Client: How does a small helical binder cover the exposed hydrophobic side chains of a sheet while also satisfying the charged and polar groups around them? That is the problem posed by this site on the DUF4911 domain-containing protein from Carboxydocella.

The target sequence: MAKRYRGQGGVSTVRPGGHPEEVFLKIKIAPGCIRYLKNILEGYEHLAFMVPLNGREGIVALHTTSSLKNNLIAVLENLPFPVVFLYD

The starting minibinder: HNPYISLADLKAMFRGYKRQFRRFERILREIDRSGDKSRAMMRFRRQVKAERRVLRRVIRITDRML

Folding the sequences together gives this model.
């Protein structure tokens, strides 16, 4: 609740303990789709940088800037496979 | 270890991230050398610095995973 009130955008994000322009989204996808997502994101220069947090569970962090966060969400919502947004 | 992303994949990601970091550094040097202080260029510069900061974090995390 409090995290939303500083202009962080619509989806709750957890900053990685650093600068306020640093944001990340934690998502769950099918584990077999992790490489697919990696390849898709490489086609979007600088949109996000992926860290695979738990491959067996399909849990991935996507790091981006506050200004690109909404663009990243739009891309994720239009992927050809399901994406679950996780919150901390 | 992540069985759905190989160690080779993670190393390739790490190398790619370091290459992109060097590209951001080059872009910032080129902007600063240009002397262009326009609002549009300064906005672009600020965004590139933000992206570099995010990538620095990701590089540190990825390094620790290797």
């Amino acid at each position: 609740m409090a995290k939303r009130y500083r202009g962080q955008g619509g989806v709750s994000t957890v900053r990685p303990g650093g600068h306020p322009e640093e944001v990340f989204l934690k998502i769950k996808i099918a584990p077999g789709c992790i490489r697919y997502l990696k390849n898709i994101l490489e086609g979007y220069e600088h949109l996000a940088f992926m860290v695979p947090l738990n491959g067996r569970e399909g849990i991935v962090a996507l790091h981006t800037t506050s200004s690109l966060k909404n663009n990243l969400i739009a891309v994720l919502e239009n992927l050809p496979f399901p994406v679950v947004f996780l919150y901390d | 270890h992540n069985p759905y992303i190989s160690l080779a994949d993670l190393k390739a990601m790490f190398r790619g991230y370091k290459r992109q970091f060097r590209r951001f550094e080059r872009i910032l040097r080129e902007i600063d050398r240009s002397g262009d202080k326009s609002r549009a260029m300064m906005r672009f510069r600020r965004q590139v610095k933000a992206e570099r900061r995010v990538l620095r974090r990701v590089i540190r995390i990825t390094d620790r995973m290797l």

Consultant: It begins with two helices laid across the site and an N-terminal loop along one edge. Every structure here is computed rather than measured, as is every verdict on whether binding rises, falls or holds. Each round edits the parent, meaning the best binder so far.

Client: Say what D9Q does to the interaction with the target.

Consultant: It is predicted to loosen it greatly, so the parent stays. D9, on the binder's first helix, forms a salt bridge with the target's R35, and with glutamine no reliable pose emerges. A neutral amide can hydrogen-bond but cannot offset arginine's charge, which probably matters here.

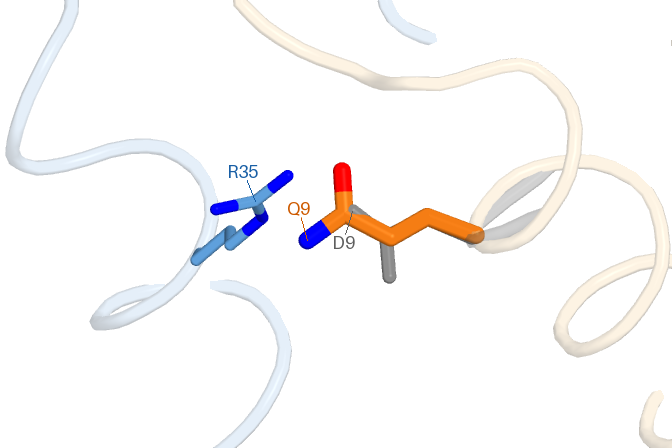
D9Q on the parent's pose near target R35, with the old side chain gray, the new one orange and target residues blue. Each close-up shows one of several predicted models, with close polar atoms joined by dashes; the discussion ignores those that don't recur across predictions.

Client: What's I61K likely to do to binding?

Consultant: Likely diminish it sharply, and the edit is dropped. I61, on the second helix, rests against the target's V51, whereas the lysine variant cannot be placed with confidence. Burying a charge against valine is presumably too costly.

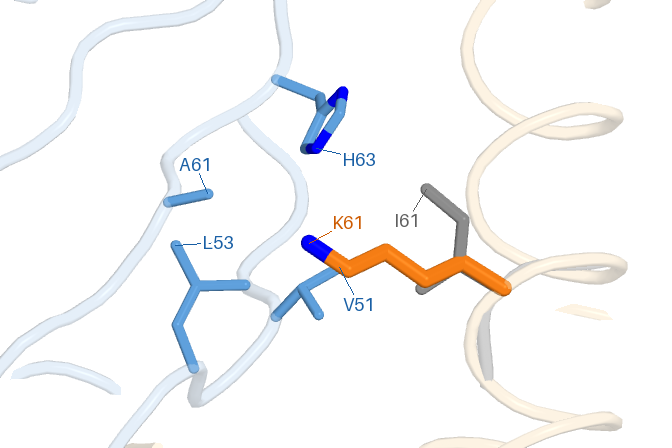
I61K on the parent's pose, with target V51, L53, A61 and H63.

Client: Briefly: N2P with T62I, and binding?

Consultant: The pair is predicted to improve it and is carried forward. In the binder's loop, proline gives up N2's hydrogen bond to the backbone of target G55. On the second helix, I62 grazes the target's M50 and V51, where threonine had no lasting contact. A stiffer loop or extra hydrophobic cover could help, but neither edit is tested alone.

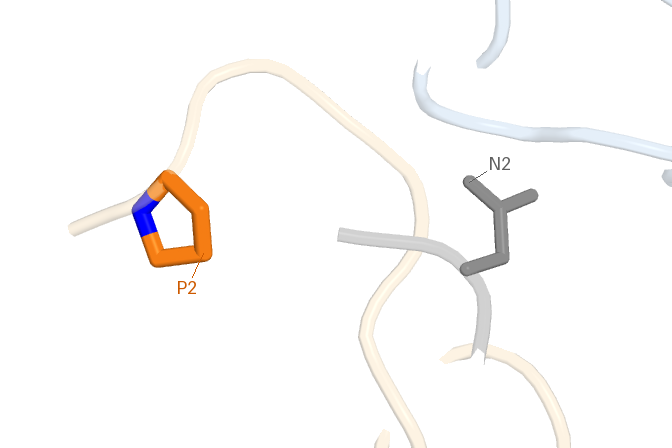
N2P, with the old binder overlaid on the new pose.

Client: Would R53L hurt how this binder sticks to the target?

Consultant: No, it should help, according to the prediction, and L53 joins the parent. Arginine and leucine both lie against the target's H19 and E22 from the second helix, so the contacts don't explain the gain.

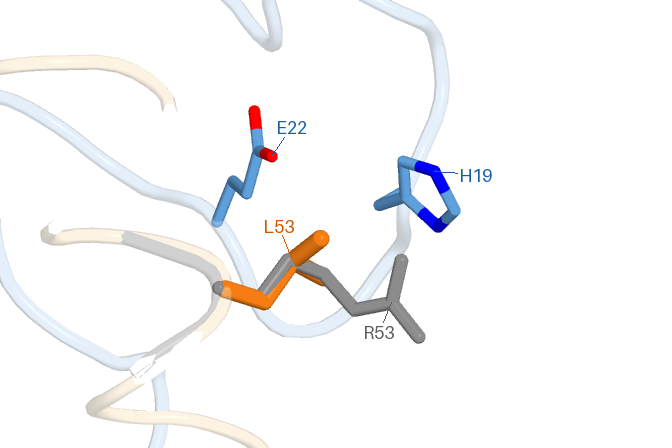
R53L beside target H19 and E22.

Client: Say what P3Y, R23N, Q47L and L53T do to the interaction.

Consultant: They loosen it considerably in the model and are discarded. The binder's P3 makes a backbone hydrogen bond with target G32, while tyrosine only brushes that region. L47 cannot make Q47's hydrogen bonds to the target's T65 and S67, and T53 keeps target H19 but loses E22. Position 23 has no steady contact either way. The blame could be shared.

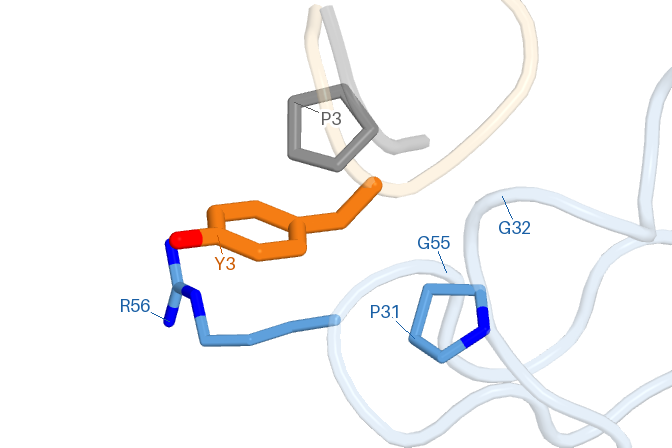
P3Y among target P31, G32, G55 and R56.

Client: What's D63G likely to do to binding?

Consultant: Likely nothing, so the parent is unchanged. This second-helix position has no persistent contact as aspartate or glycine, which fits a neutral result.

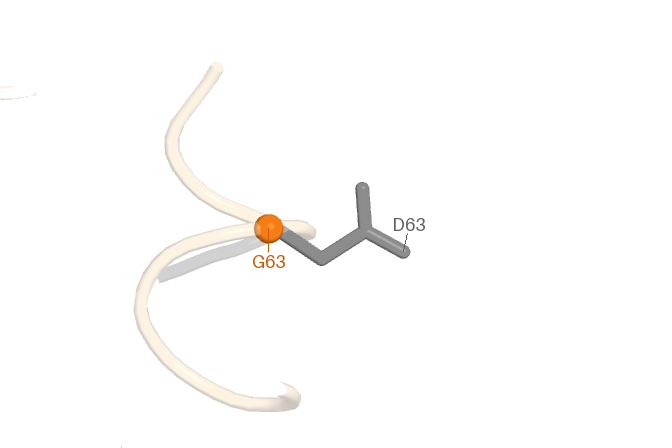
D63G, with no target residue close enough to draw.

Client: Briefly: L55F and binding?

Consultant: It is predicted to impair it badly and is not kept. L55, on the second helix, sits against the target's F49, and the variant has no dependable pose. Pairing aromatic rings sounds attractive, but a larger, more rigid side chain may not fit in leucine's space.

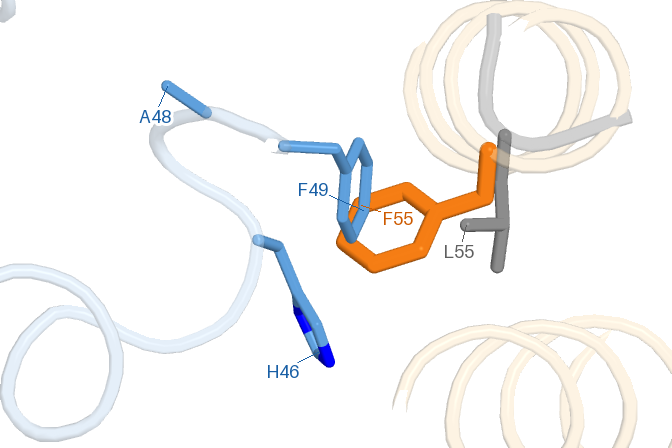
L55F on the parent's pose, with target H46, A48 and F49.

Client: Would Y4E, D9V, Q20Y and L53H hurt how it sticks?

Consultant: Yes, they're predicted to hurt a great deal, and the parent stands. No convincing pose remains. The edits disturb Y4's packing on target G55 and R56, D9's bridge to R35, Q20's hydrogen bond to H46, and L53's contact with H19 and E22. Losing the charge at binder position 9 could suffice, judging by D9Q.

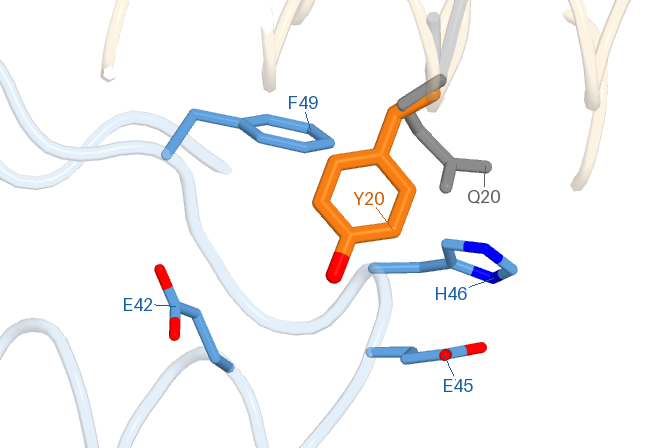
Q20Y on the parent's pose, with target E42, E45, H46 and F49.

Client: Say what Y17F, Q20S, A50S and R57Y do to the interaction.

Consultant: The expected effect is a severe loosening with no trustworthy pose, so none is kept. Y17, on the first helix, leans on the target's F49 and hydrogen-bonds to its M50 backbone; phenylalanine lacks the hydroxyl for that bond. Serine shortens Q20's reach toward target H46 and adds polarity where A50 meets target E21 and T65. R57Y removes a salt bridge to target E22. These costs can't be separated.

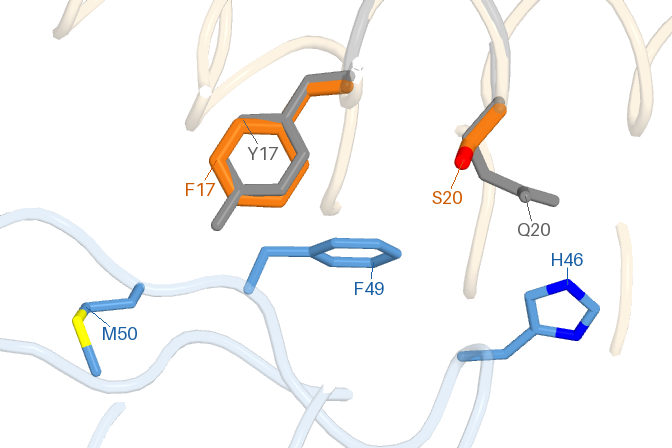
Y17F and Q20S on the parent's pose, with target H46, F49 and M50.

Client: What are E51Y and M65W likely to do to binding?

Consultant: Likely diminish it heavily, and both are dropped. On the second helix, Y51 extends from the target's T65 to its H46 and L68, and W65 from the target's P52 to its V51 and L53. But binder Q20 loses target H46, and binder M13 loses target M50. The new bulk seems to displace useful contacts.

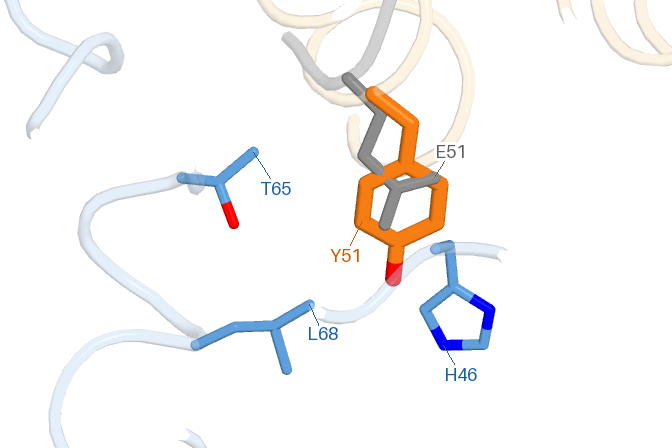
E51Y beside target H46, T65 and L68.

Client: Briefly: Y17L with R57S, and binding?

Consultant: A large predicted impairment, leaving the parent in place. The binder's pose becomes uncertain. Leucine cannot hydrogen-bond to the target's M50 backbone, and serine cannot form the salt bridge to its E22. Either loss might be responsible.

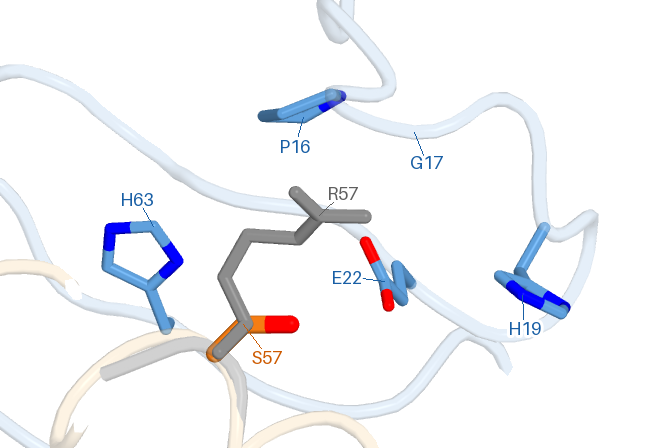
R57S on the parent's pose, with target P16, G17, H19, E22 and H63.

Client: Would M13G, Y17I, R57M and V58I hurt how it sticks?

Consultant: Yes, substantially in the prediction, and they are set aside. Again there is no reliable pose, and the polar links from binder positions 17 and 57 are removed together. Glycine also strips away M13's packing on target K38 and M50 and may weaken the first helix. Isoleucine adds bulk where V58 meets target F49, V51 and H63.

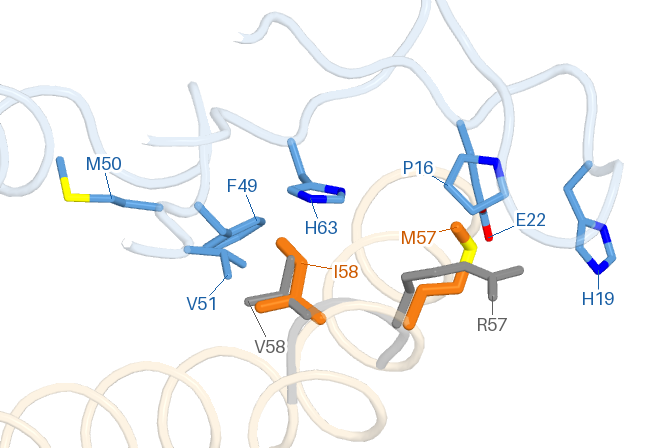
V58I and R57M on the parent's pose, with target residues including E22, F49, V51 and H63.

Client: Say what D9E, Y17H, A50I and E51F do to the interaction.

Consultant: They are computed to loosen it greatly and go no further. Much survives: E9 bridges to target R35, H17 keeps target F49 and the M50 backbone bond, and I50 still touches target E21 and T65. However, F51 reaches the target's H46 while binder Q20 loses it, and binder I5 leaves target P52. The echo of E51Y suggests that a ring at 51 competes with Q20, though neither ring is tested alone.

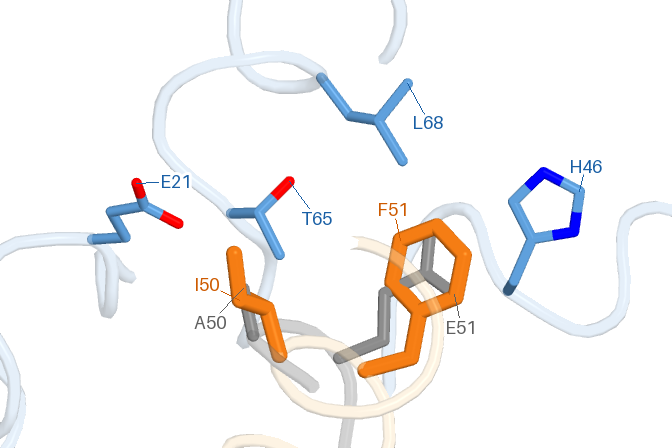
E51F and A50I with target E21, H46, T65 and L68.

Client: What are Y17D, F24Y, A50I and V54L likely to do to binding?

Consultant: Likely diminish it drastically, so the parent remains. No pose is well supported. Aspartate puts a charge where Y17 covered target F49, and F24Y adds a hydroxyl near target H46 and F49. The other edits enlarge small second-helix residues, with V54 already surrounded by the target's E22, F49, H63, T64 and T65. Crowding is plausible but unproven.

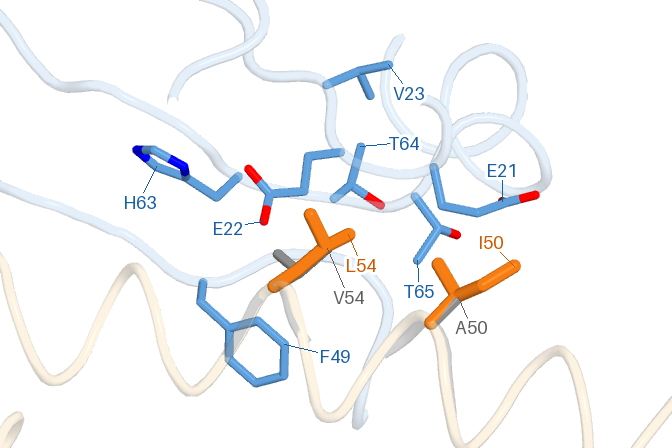
V54L and A50I on the parent's pose, with target residues including E21, E22, H63 and T65.

Client: Briefly: Y4W and binding?

Consultant: No real effect is predicted, and tyrosine stays. Tryptophan preserves this loop residue's packing on target G55 and R56 and its backbone hydrogen bond to R35, and adds P31. Either ring apparently serves.

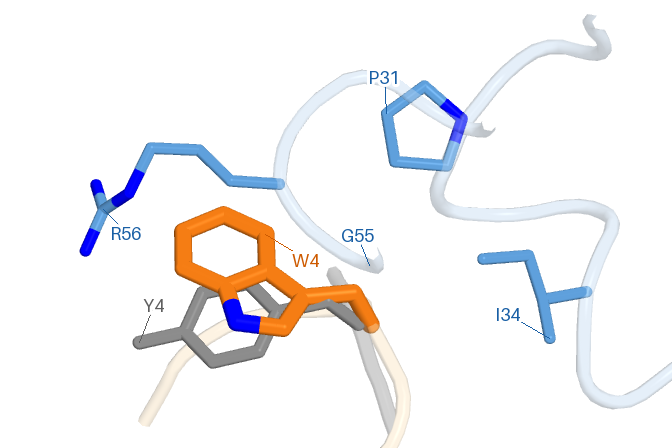
Y4W with target P31, I34, G55 and R56.

Client: Would F44R, E51Q, L53R and D63G hurt how it sticks?

Consultant: No, they are expected to help, and this becomes the parent. E51 rested on target T65; Q51 instead hydrogen-bonds to the backbone of target E45 and H46 and touches L68. Unlike glutamate, its amide can donate to backbone carbonyls. The restored R53 keeps target H19 and E22 and adds a salt bridge to E21. Positions 44 and 63 have no steady contact. Leucine earlier outperformed arginine at 53, so arginine's value may depend on context, and no single edit can claim the gain.

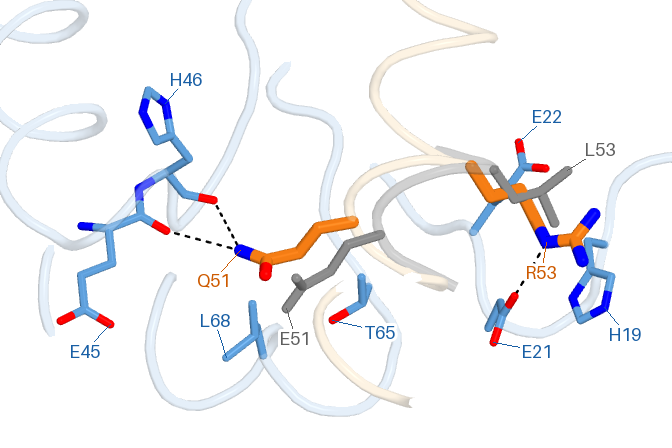
E51Q and L53R with target H19, E21, E22, E45, H46, T65 and L68.

Client: Say what L10Y does to the interaction.

Consultant: Nothing notable; it is predicted to hold, and leucine stays. Tyrosine keeps this first-helix position against the target's P52 and adds a hydrogen bond to its backbone. That bond may merely repay the cost of shedding water.

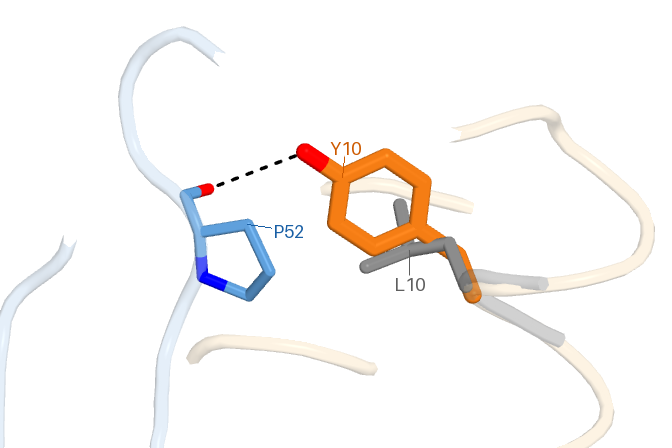
L10Y beside target P52.

Client: What are I5M, Q51N, R53W and V58I likely to do to binding?

Consultant: Likely diminish it markedly, and they are not adopted. M5 and I58 keep their predecessors' partners. The shorter N51 loses the backbone bonds to target E45 and H46, while W53 trades the salt bridge with target E21 for packing on G18 and H19. Binder A50 also loses target E21 and T65. The missing polar links are the likeliest cause.

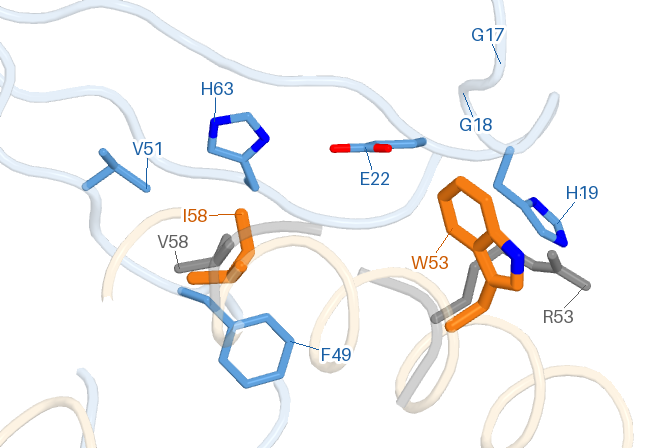
V58I and R53W with target residues including G18, H19, F49, V51 and H63.

Client: Which design comes out best, and what does this target want?

Consultant: The best carries N2P, F44R, E51Q, T62I and D63G, with arginine back at 53. It is predicted to bind far better than the start, with a confidently modelled interface.

Its sequence: HPPYISLADLKAMFRGYKRQFRRFERILREIDRSGDKSRAMMRRRRQVKAQRRVLRRVIRIIGRML

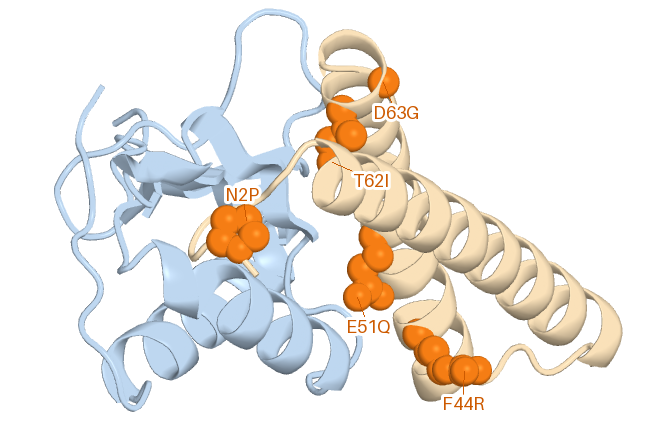
The final complex, with the target pale blue, the binder pale orange and side chains that differ from the start as orange spheres.

The predictions favor a closely fitted hydrophobic center. The binder's Y17, F24, L55 and V58 cover target F49, its V58 and I61 cover target V51, and its I5, L10 and M13 cover target P52, with small A50 and V54 against target T65.

Around that center, they favor an acid at binder position 9 for target R35, arginine at 57 for target E22, and hydrogen-bonding side chains at 17 for the target's M50 backbone and at 20 for its H46. Glutamine at 51 with arginine at 53 suits the target's E45 and H46 backbone and its E21. Only position 9 among these is tested cleanly, and the case for arginine at 53 is mixed.

Larger rings are tolerated at binder positions 4 and 10, without predicted gain. The predictions argue against neutralizing 9, putting lysine at 61 or phenylalanine at 55, and, less certainly, placing a ring at 51 or giving up the polar links at 17 and 57.